# A nanobody against the strand face of BolA

An isoleucine on a strand of the target presents a branched, greasy side chain beside backbone groups that can form hydrogen bonds. Around it lie two lysines, two prolines, a glutamate and a histidine on a nearby helix. The target is the DNA-binding transcriptional regulator BolA from Alphaproteobacteria, and the binder is a nanobody (VHH).

Target sequence: MKRLDKIHSILSQALKPISIKITDDSDLHVGHAEASGAGETHFRLEIISEEFTNKTRVDRERLIHSLLADEFAAGLHSISIKASSPNDN

Starting nanobody: QVQLQESGGGLVQAGGSLRLSCAASGYTFRTYSFGWYRQAPGKEREFVAAINVYGYTLYADSVKGRFTISRDNAKNTVYLQMNSLKPEDTAVYYCAALAHYPLLRDYWGQGTQVTVSS

The two are predicted to dock like this:
Amino acid sequence: MKRLDKIHSILSQALKPISIKITDDSDLHVGHAEASGAGETHFRLEIISEEFTNKTRVDRERLIHSLLADEFAAGLHSISIKASSPNDN
Amino acid sequence: QVQLQESGGGLVQAGGSLRLSCAASGYTFRTYSFGWYRQAPGKEREFVAAINVYGYTLYADSVKGRFTISRDNAKNTVYLQMNSLKPEDTAVYYCAALAHYPLLRDYWGQGTQVTVSS
């Protein structure tokens, strides 16, 4: 299972987002597009969820990082996050 | 490219019901979440309801228990059933298609007027 699919599943279950967009940016950092599951290290996330209502930007990012703790332990290096509530949209 | 067409708006008395439809053109209907937003004159646009690609629904507190969002993937159509309407629900209602893939853009309809008279 690709890390992109794992991140998508974890965040979809926990946050029930109305929009979730995940991009694997790892190729921009290692210069080789064929680095499939083993090379999936850098991601960009845009996500809209009611769970972000009444949370600061810092608290939204902390929540996402805690949900992805196992992926960070397994090789996820960074994730660039744009987290919004439905009314922020 | 996705096009959204709202219909079903109109004038209704308080306590009445309306059903809004949002017809989406195109193959990509299943890859979108859909939402309804509304804007009353002189106010900011506000969230009303959403249904994601997995069928999970979310409602603004002001409409919980009165409004129901649904989607029909076979007809490429999203519905908003509005019951127990109040004058405070008067607004232009917009359908939004929110992409779940980074290369797809979000889309908005042109809006349909809902007017609830006392």

All structures and binding effects here are model predictions, and experiments might show otherwise. Residues are numbered sequentially along each chain, not by an antibody scheme.

The isoleucine is target I18. In the starting model, binder S33, A50, L98 and H100 surround it, while CDR3 runs past target S19, I20 and K21. Binder framework residues Y37 and F47 meet the target loop carrying P86, N87 and N89. Each trial mutates the nanobody, starting from the best design so far, and is compared with that design.

## CDR2 and CDR3 on either side of the strand

Trial 1 makes Y56Q in CDR2, where the tyrosine rests against target K16. The variant is predicted to bind about as well as the starting design, although the model cannot place it with confidence. An aromatic ring suits the hydrocarbon stretch of a lysine, but this result shows no clear advantage for it over glutamine. Y56 stays.

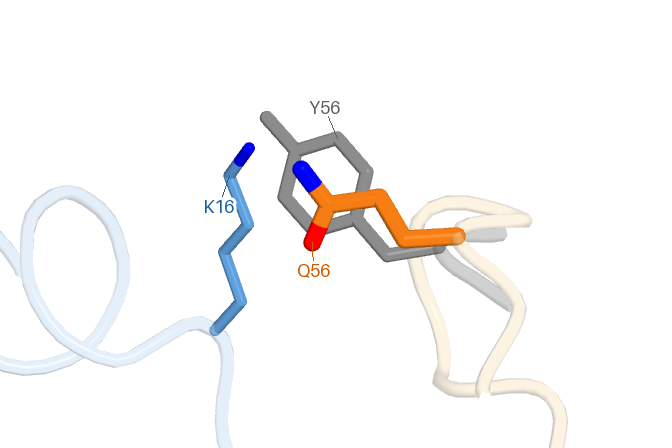
Y56Q beside target K16, with the old side chain in gray, the new one in orange and target residues in blue. Dashes in these pictures mark polar contacts in a single prediction; the text follows the consensus of the predictions, so the two can differ.

Trial 2 shortens another CDR2 residue with L58V. The leucine lies against target E50 and P86. Predicted binding improves, and V58 is carried forward. The valine keeps the contact with E50 but not with P86, and elsewhere binder H100 stops packing against target I18. Lost contacts do not explain a gain, though a shorter side chain may let the two surfaces settle together more easily.

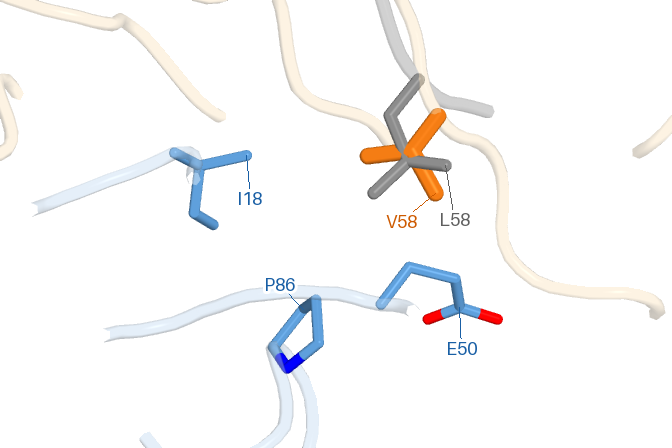
L58V with target I18, E50 and P86.

Trial 3 introduces H100F in CDR3, where the histidine now packs against target I20. This design is predicted to bind better and becomes the best so far. The phenylalanine touches target H8 and P17 as well as I20, and its backbone forms a hydrogen bond with H8. A larger, nonpolar ring probably suits this largely hydrophobic patch between helix and strand better than a polar imidazole does.

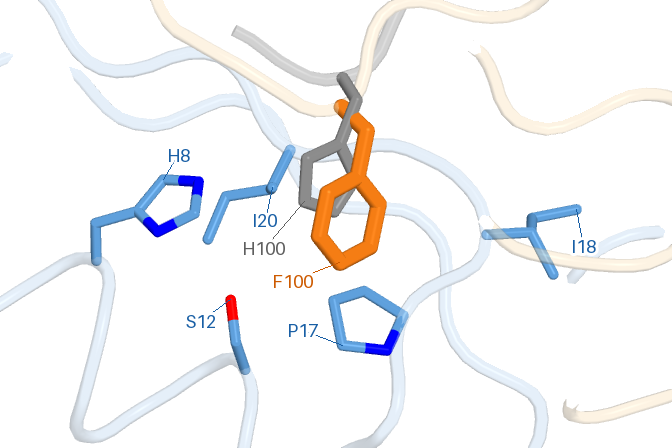
H100F among target H8, S12, P17, I18 and I20.

## The binder loops around target I18

In trial 4, F34M replaces a CDR1 phenylalanine that has no lasting contact with the target. The variant is predicted to bind worse, so F34 remains. The methionine makes no lasting contact either, leaving the interface without an explanation. This position usually faces the nanobody's core, so the ring may help support the loop that carries binder S33.

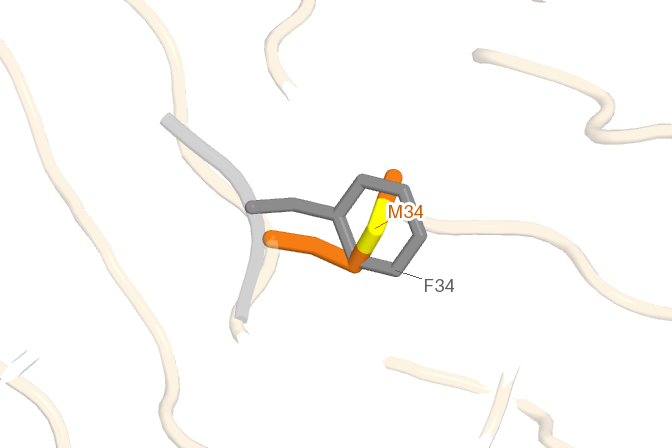
F34M, with no target residue near enough to be drawn.

Trial 5 tests V58R, replacing the valine that touches target E50. The prediction is for far worse binding, and the valine is retained. No reliable placement emerges for the variant. An arginine might be expected to pair with the glutamate, but its length and charge may be hard to accommodate where even leucine does less well than valine.

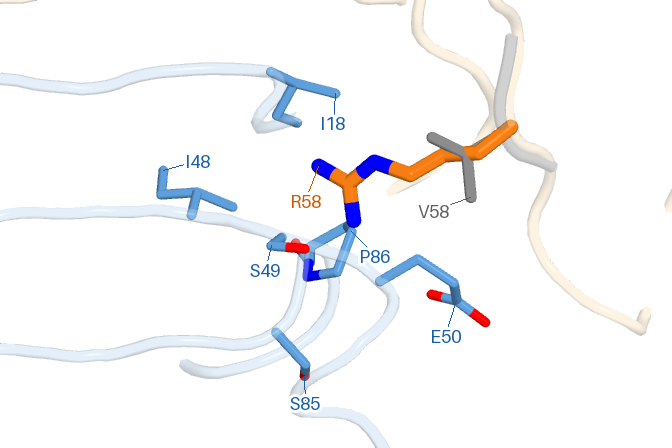
V58R laid onto the earlier design's pose, near target I18, E50 and P86.

Trial 6 makes S33N in CDR1. The serine packs against target I18 and forms a hydrogen bond with its backbone. With asparagine, the nanobody is predicted to bind far worse, and the mutation is dropped. Its position on the target becomes uncertain. Asparagine can also form hydrogen bonds, but its amide is bulkier and reaches farther than a hydroxyl, which probably fits poorly so close to the strand.

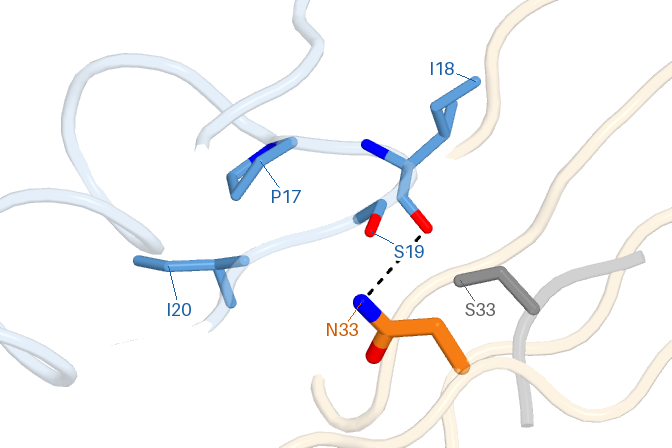
S33N next to target P17, I18, S19 and I20.

Trial 7 brings A99T into CDR3. The alanine's backbone forms hydrogen bonds with target S19 and with the backbone of target I20, and the residue also touches target K21. Predicted binding is far worse, so A99 stays. The model finds no dependable arrangement for this complex. Backbone pairing requires a close approach, and a threonine, which branches right beside the main chain, may obstruct it.

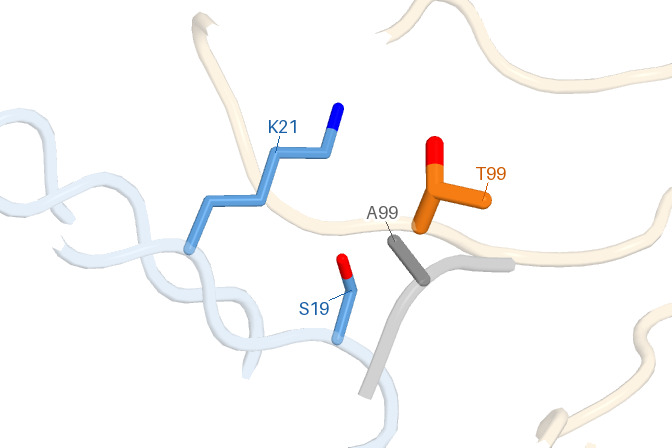
A99T laid onto the earlier design's pose, beside target S19 and K21.

The mutation in trial 8 is N52H, at a CDR2 asparagine that forms a hydrogen bond with the backbone of target P17. This variant is predicted to bind far worse and is set aside. Its contacts cannot be assigned with confidence. A plausible reading is that the small amide reaches the proline's carbonyl at a distance and angle that a rigid ring cannot reproduce.

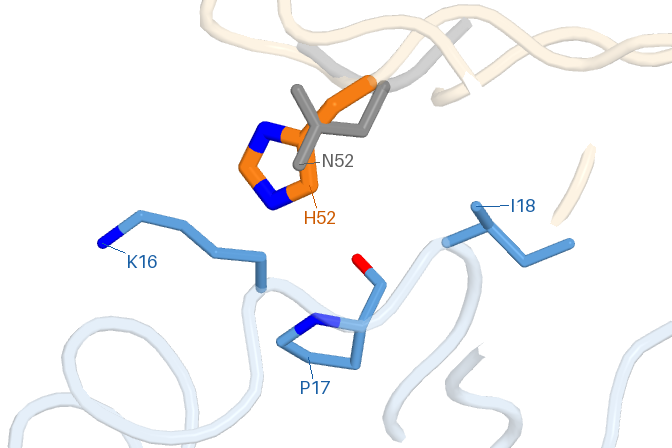
N52H near target K16, P17 and I18.

Trial 9 enlarges the CDR2 alanine that sits against target I18, through A50V. The result is far worse predicted binding, and the alanine is kept. The variant has no well-defined binding position. Valine is chemically a good partner for isoleucine, so the likely problem is space: two extra methyl groups may occupy room that I18 needs.

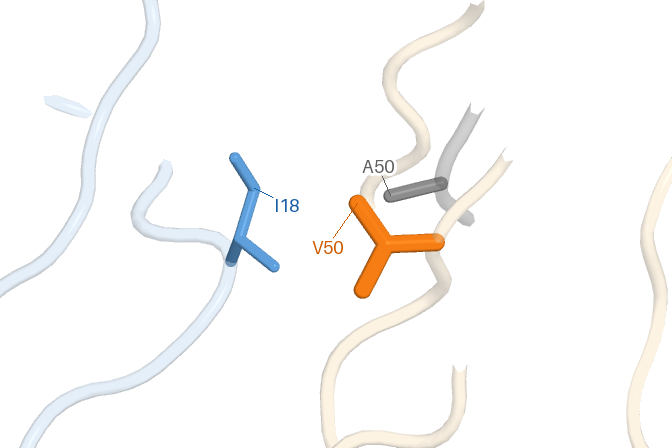
A50V facing target I18.

## CDR3 between target H8 and K21

Trial 10 combines F100Q and D106K. The phenylalanine contacts target H8, P17 and I20, with a backbone hydrogen bond to H8, while the aspartate forms a salt bridge with target K21. The double mutant is predicted to bind far worse, and neither mutation is kept. The model cannot settle on how it docks. Glutamine removes the aromatic surface, and lysine puts a positive charge near another lysine. Either could be harmful, and this trial does not separate them.

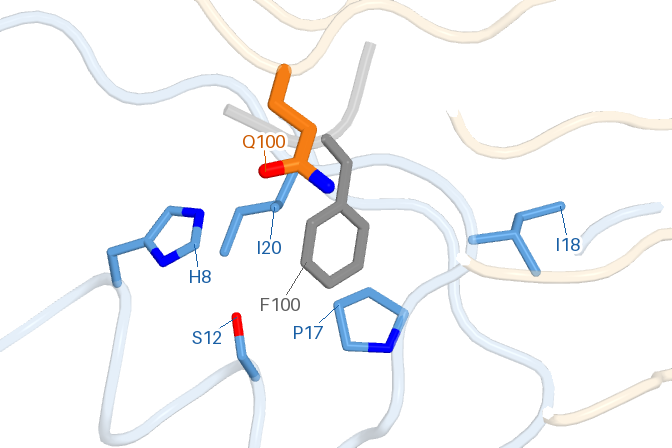
F100Q laid onto the earlier design's pose, among target H8, S12, P17, I18 and I20.

In trial 11, Y101G removes a side chain that leans on target H8. Binding is predicted to be far worse, so Y101 remains. No trustworthy pose is obtained. The loss of ring packing against the histidine may be responsible, and glycine may also loosen the loop that positions binder A99 and F100.

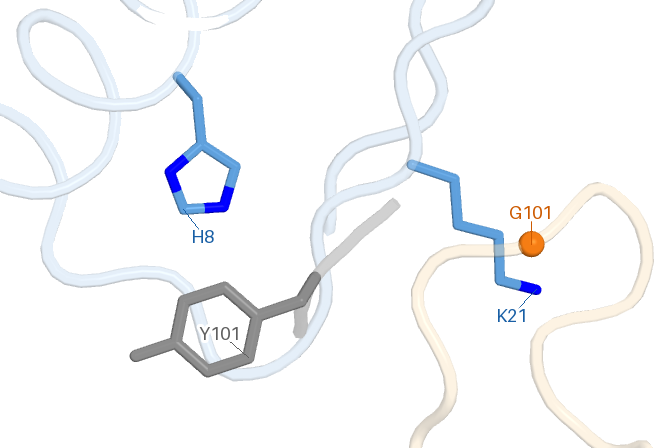
Y101G laid onto the earlier design's pose, with target H8 and K21.

Trial 12 makes L103D, at a CDR3 leucine with no persistent target contact. The variant is predicted to bind better and takes over as the best design so far. The aspartate also lacks a persistent contact, so the gain has no direct explanation at the interface. A charged side chain may suit a solvent-facing position, or it may influence the shape of the loop.

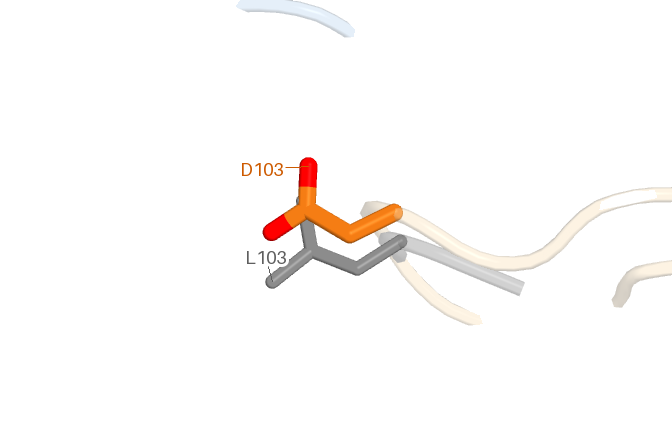
L103D, with no target residue close enough to appear.

## Positions on and beside the I18 patch

Trial 13 tests S33G, removing the hydroxyl-bearing side chain of the residue that touches target I18 and bonds to its backbone. This design is predicted to bind far worse, and the serine stays. The glycine only grazes I18 and the hydrogen bond is gone. In this version of the nanobody, nothing appears to make up for that loss.

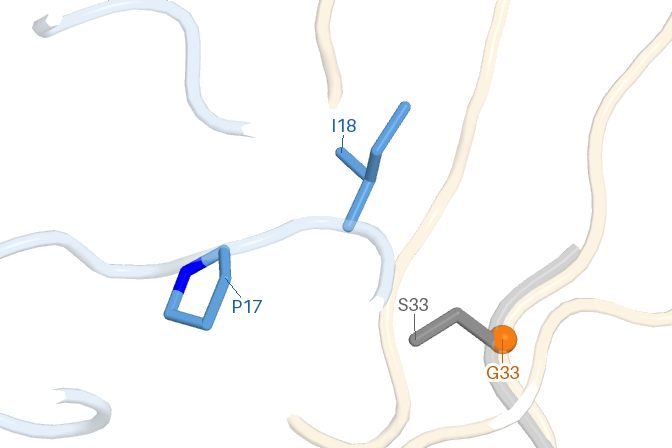
S33G beside target P17 and I18.

Trial 14 changes the same serine, with its packing and hydrogen bond at target I18, through S33T. Predicted binding is again far worse, and the mutation is not adopted. The complex is too uncertain for contacts to be read. Threonine keeps a hydroxyl and adds only a methyl group, so, together with the asparagine result, this suggests very little spare room.

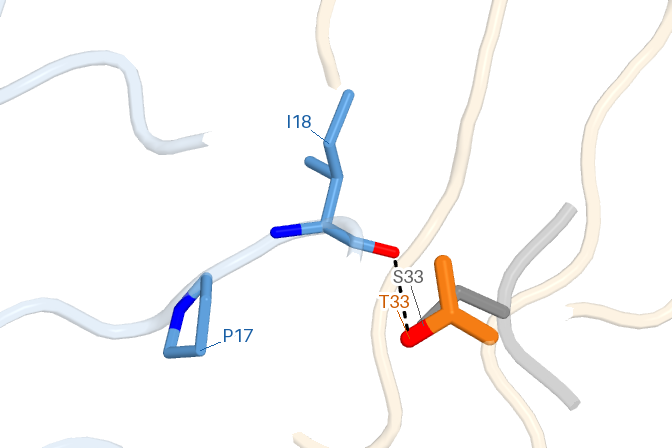
S33T beside target P17 and I18.

Trial 15 puts a ring in place of the valine that packs on target E50, with V58Y. The variant is predicted to bind far worse, leaving V58 in place. The tyrosine touches target I18 and forms a hydrogen bond with the backbone of target K16, but no longer contacts E50. New contacts therefore do not guarantee a gain. Leucine, arginine and tyrosine all fall behind valine here, which points to a preference for a compact side chain.

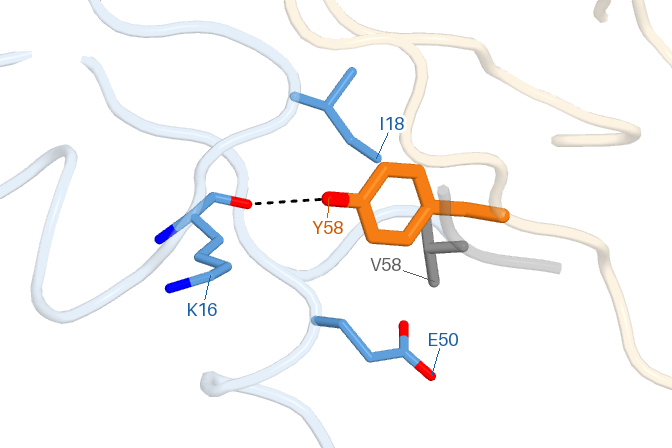
V58Y with target K16, I18 and E50.

Trial 16 pairs Y54F in CDR2 with L104Q in CDR3. The tyrosine just brushes target S12, and the leucine has no stable contact. Together the mutations are predicted to improve binding, and both are carried forward. Neither new residue holds a contact with the target. The effect may come through loop shape or solvent exposure, but the contacts do not account for it, and neither mutation can be credited alone.

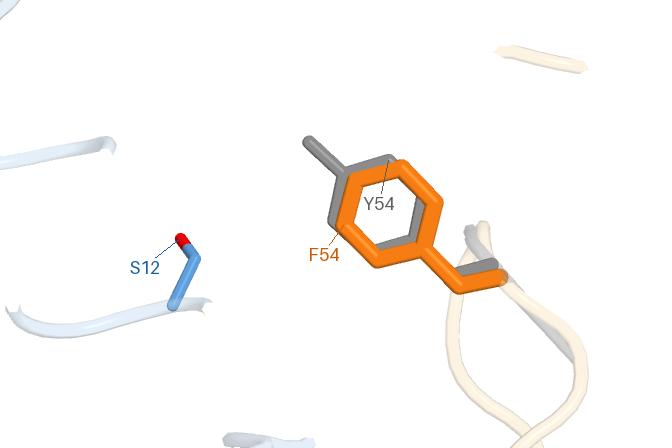
Y54F near target S12.

Trial 17 combines S33G with V53P. The serine still packs on target I18 and bonds to its backbone, while the CDR2 valine has no regular target contact. The pair is predicted to bind better, and both mutations are kept. The glycine scarcely reaches I18 and the proline makes no steady contact, but binder V58 now packs against I18.

This contrasts with trial 13, where S33G alone is strongly unfavorable. Proline may stiffen or reshape CDR2 so that the serine becomes dispensable. However, the design has also acquired Y54F and L104Q since then, and V53P is not tested alone, so the source of the reversal remains open.

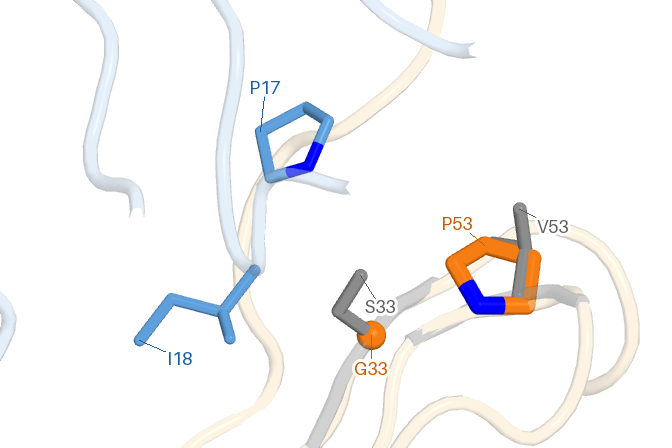
S33G and V53P, with target P17 and I18.

## The complex as a whole

The best design overall comes from trial 17 and carries S33G, V53P, Y54F, L58V, H100F, L103D and L104Q. It is predicted to bind far better than the starting nanobody, and its interface is modelled with confidence.

Final nanobody: QVQLQESGGGLVQAGGSLRLSCAASGYTFRTYGFGWYRQAPGKEREFVAAINPFGYTVYADSVKGRFTISRDNAKNTVYLQMNSLKPEDTAVYYCAALAFYPDQRDYWGQGTQVTVSS

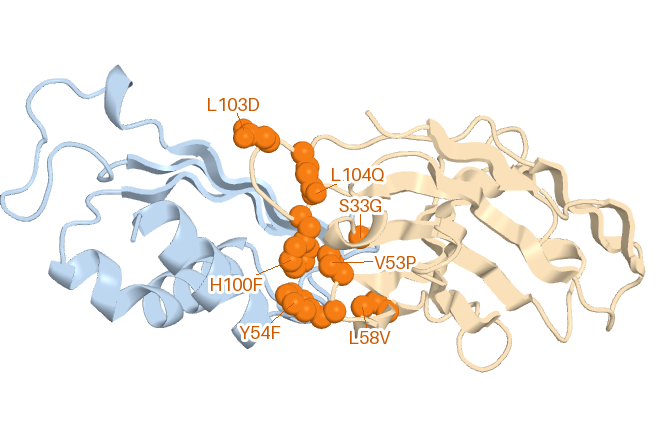
The whole final complex, with the target in pale blue, the binder in pale orange and side chains that differ from the start as orange spheres.

## What the target asks of a binder

The predictions favor a close, nonpolar fit around target I18, supplied by binder A50, V58 and L98. Alanine is preferred to valine at position 50, and a compact valine does best at 58, even with target E50 alongside. Along the target backbone, they favor the small amide of binder N52 at P17 and an alanine at binder position 99, whose main chain bonds to S19 and I20.

Toward the helix, the models favor aromatic side chains, with binder F100 against target H8, P17 and I20, and binder Y101 against H8. The salt bridge from binder D106 to target K21 persists, as do the contacts of binder F47 with target P86 and binder Y56 with target K16, although none is shown to be essential by itself. Away from direct contact, the favored design keeps F34 and has polar residues at 103 and 104.

The predictions argue against added bulk at binder positions 33, 50, 52, 58 and 99, against removing the ring at 101, and against combining F100Q with D106K. Position 33 needs to stay small: serine is favored in the earlier designs, and glycine succeeds only in the company of P53, F54 and Q104.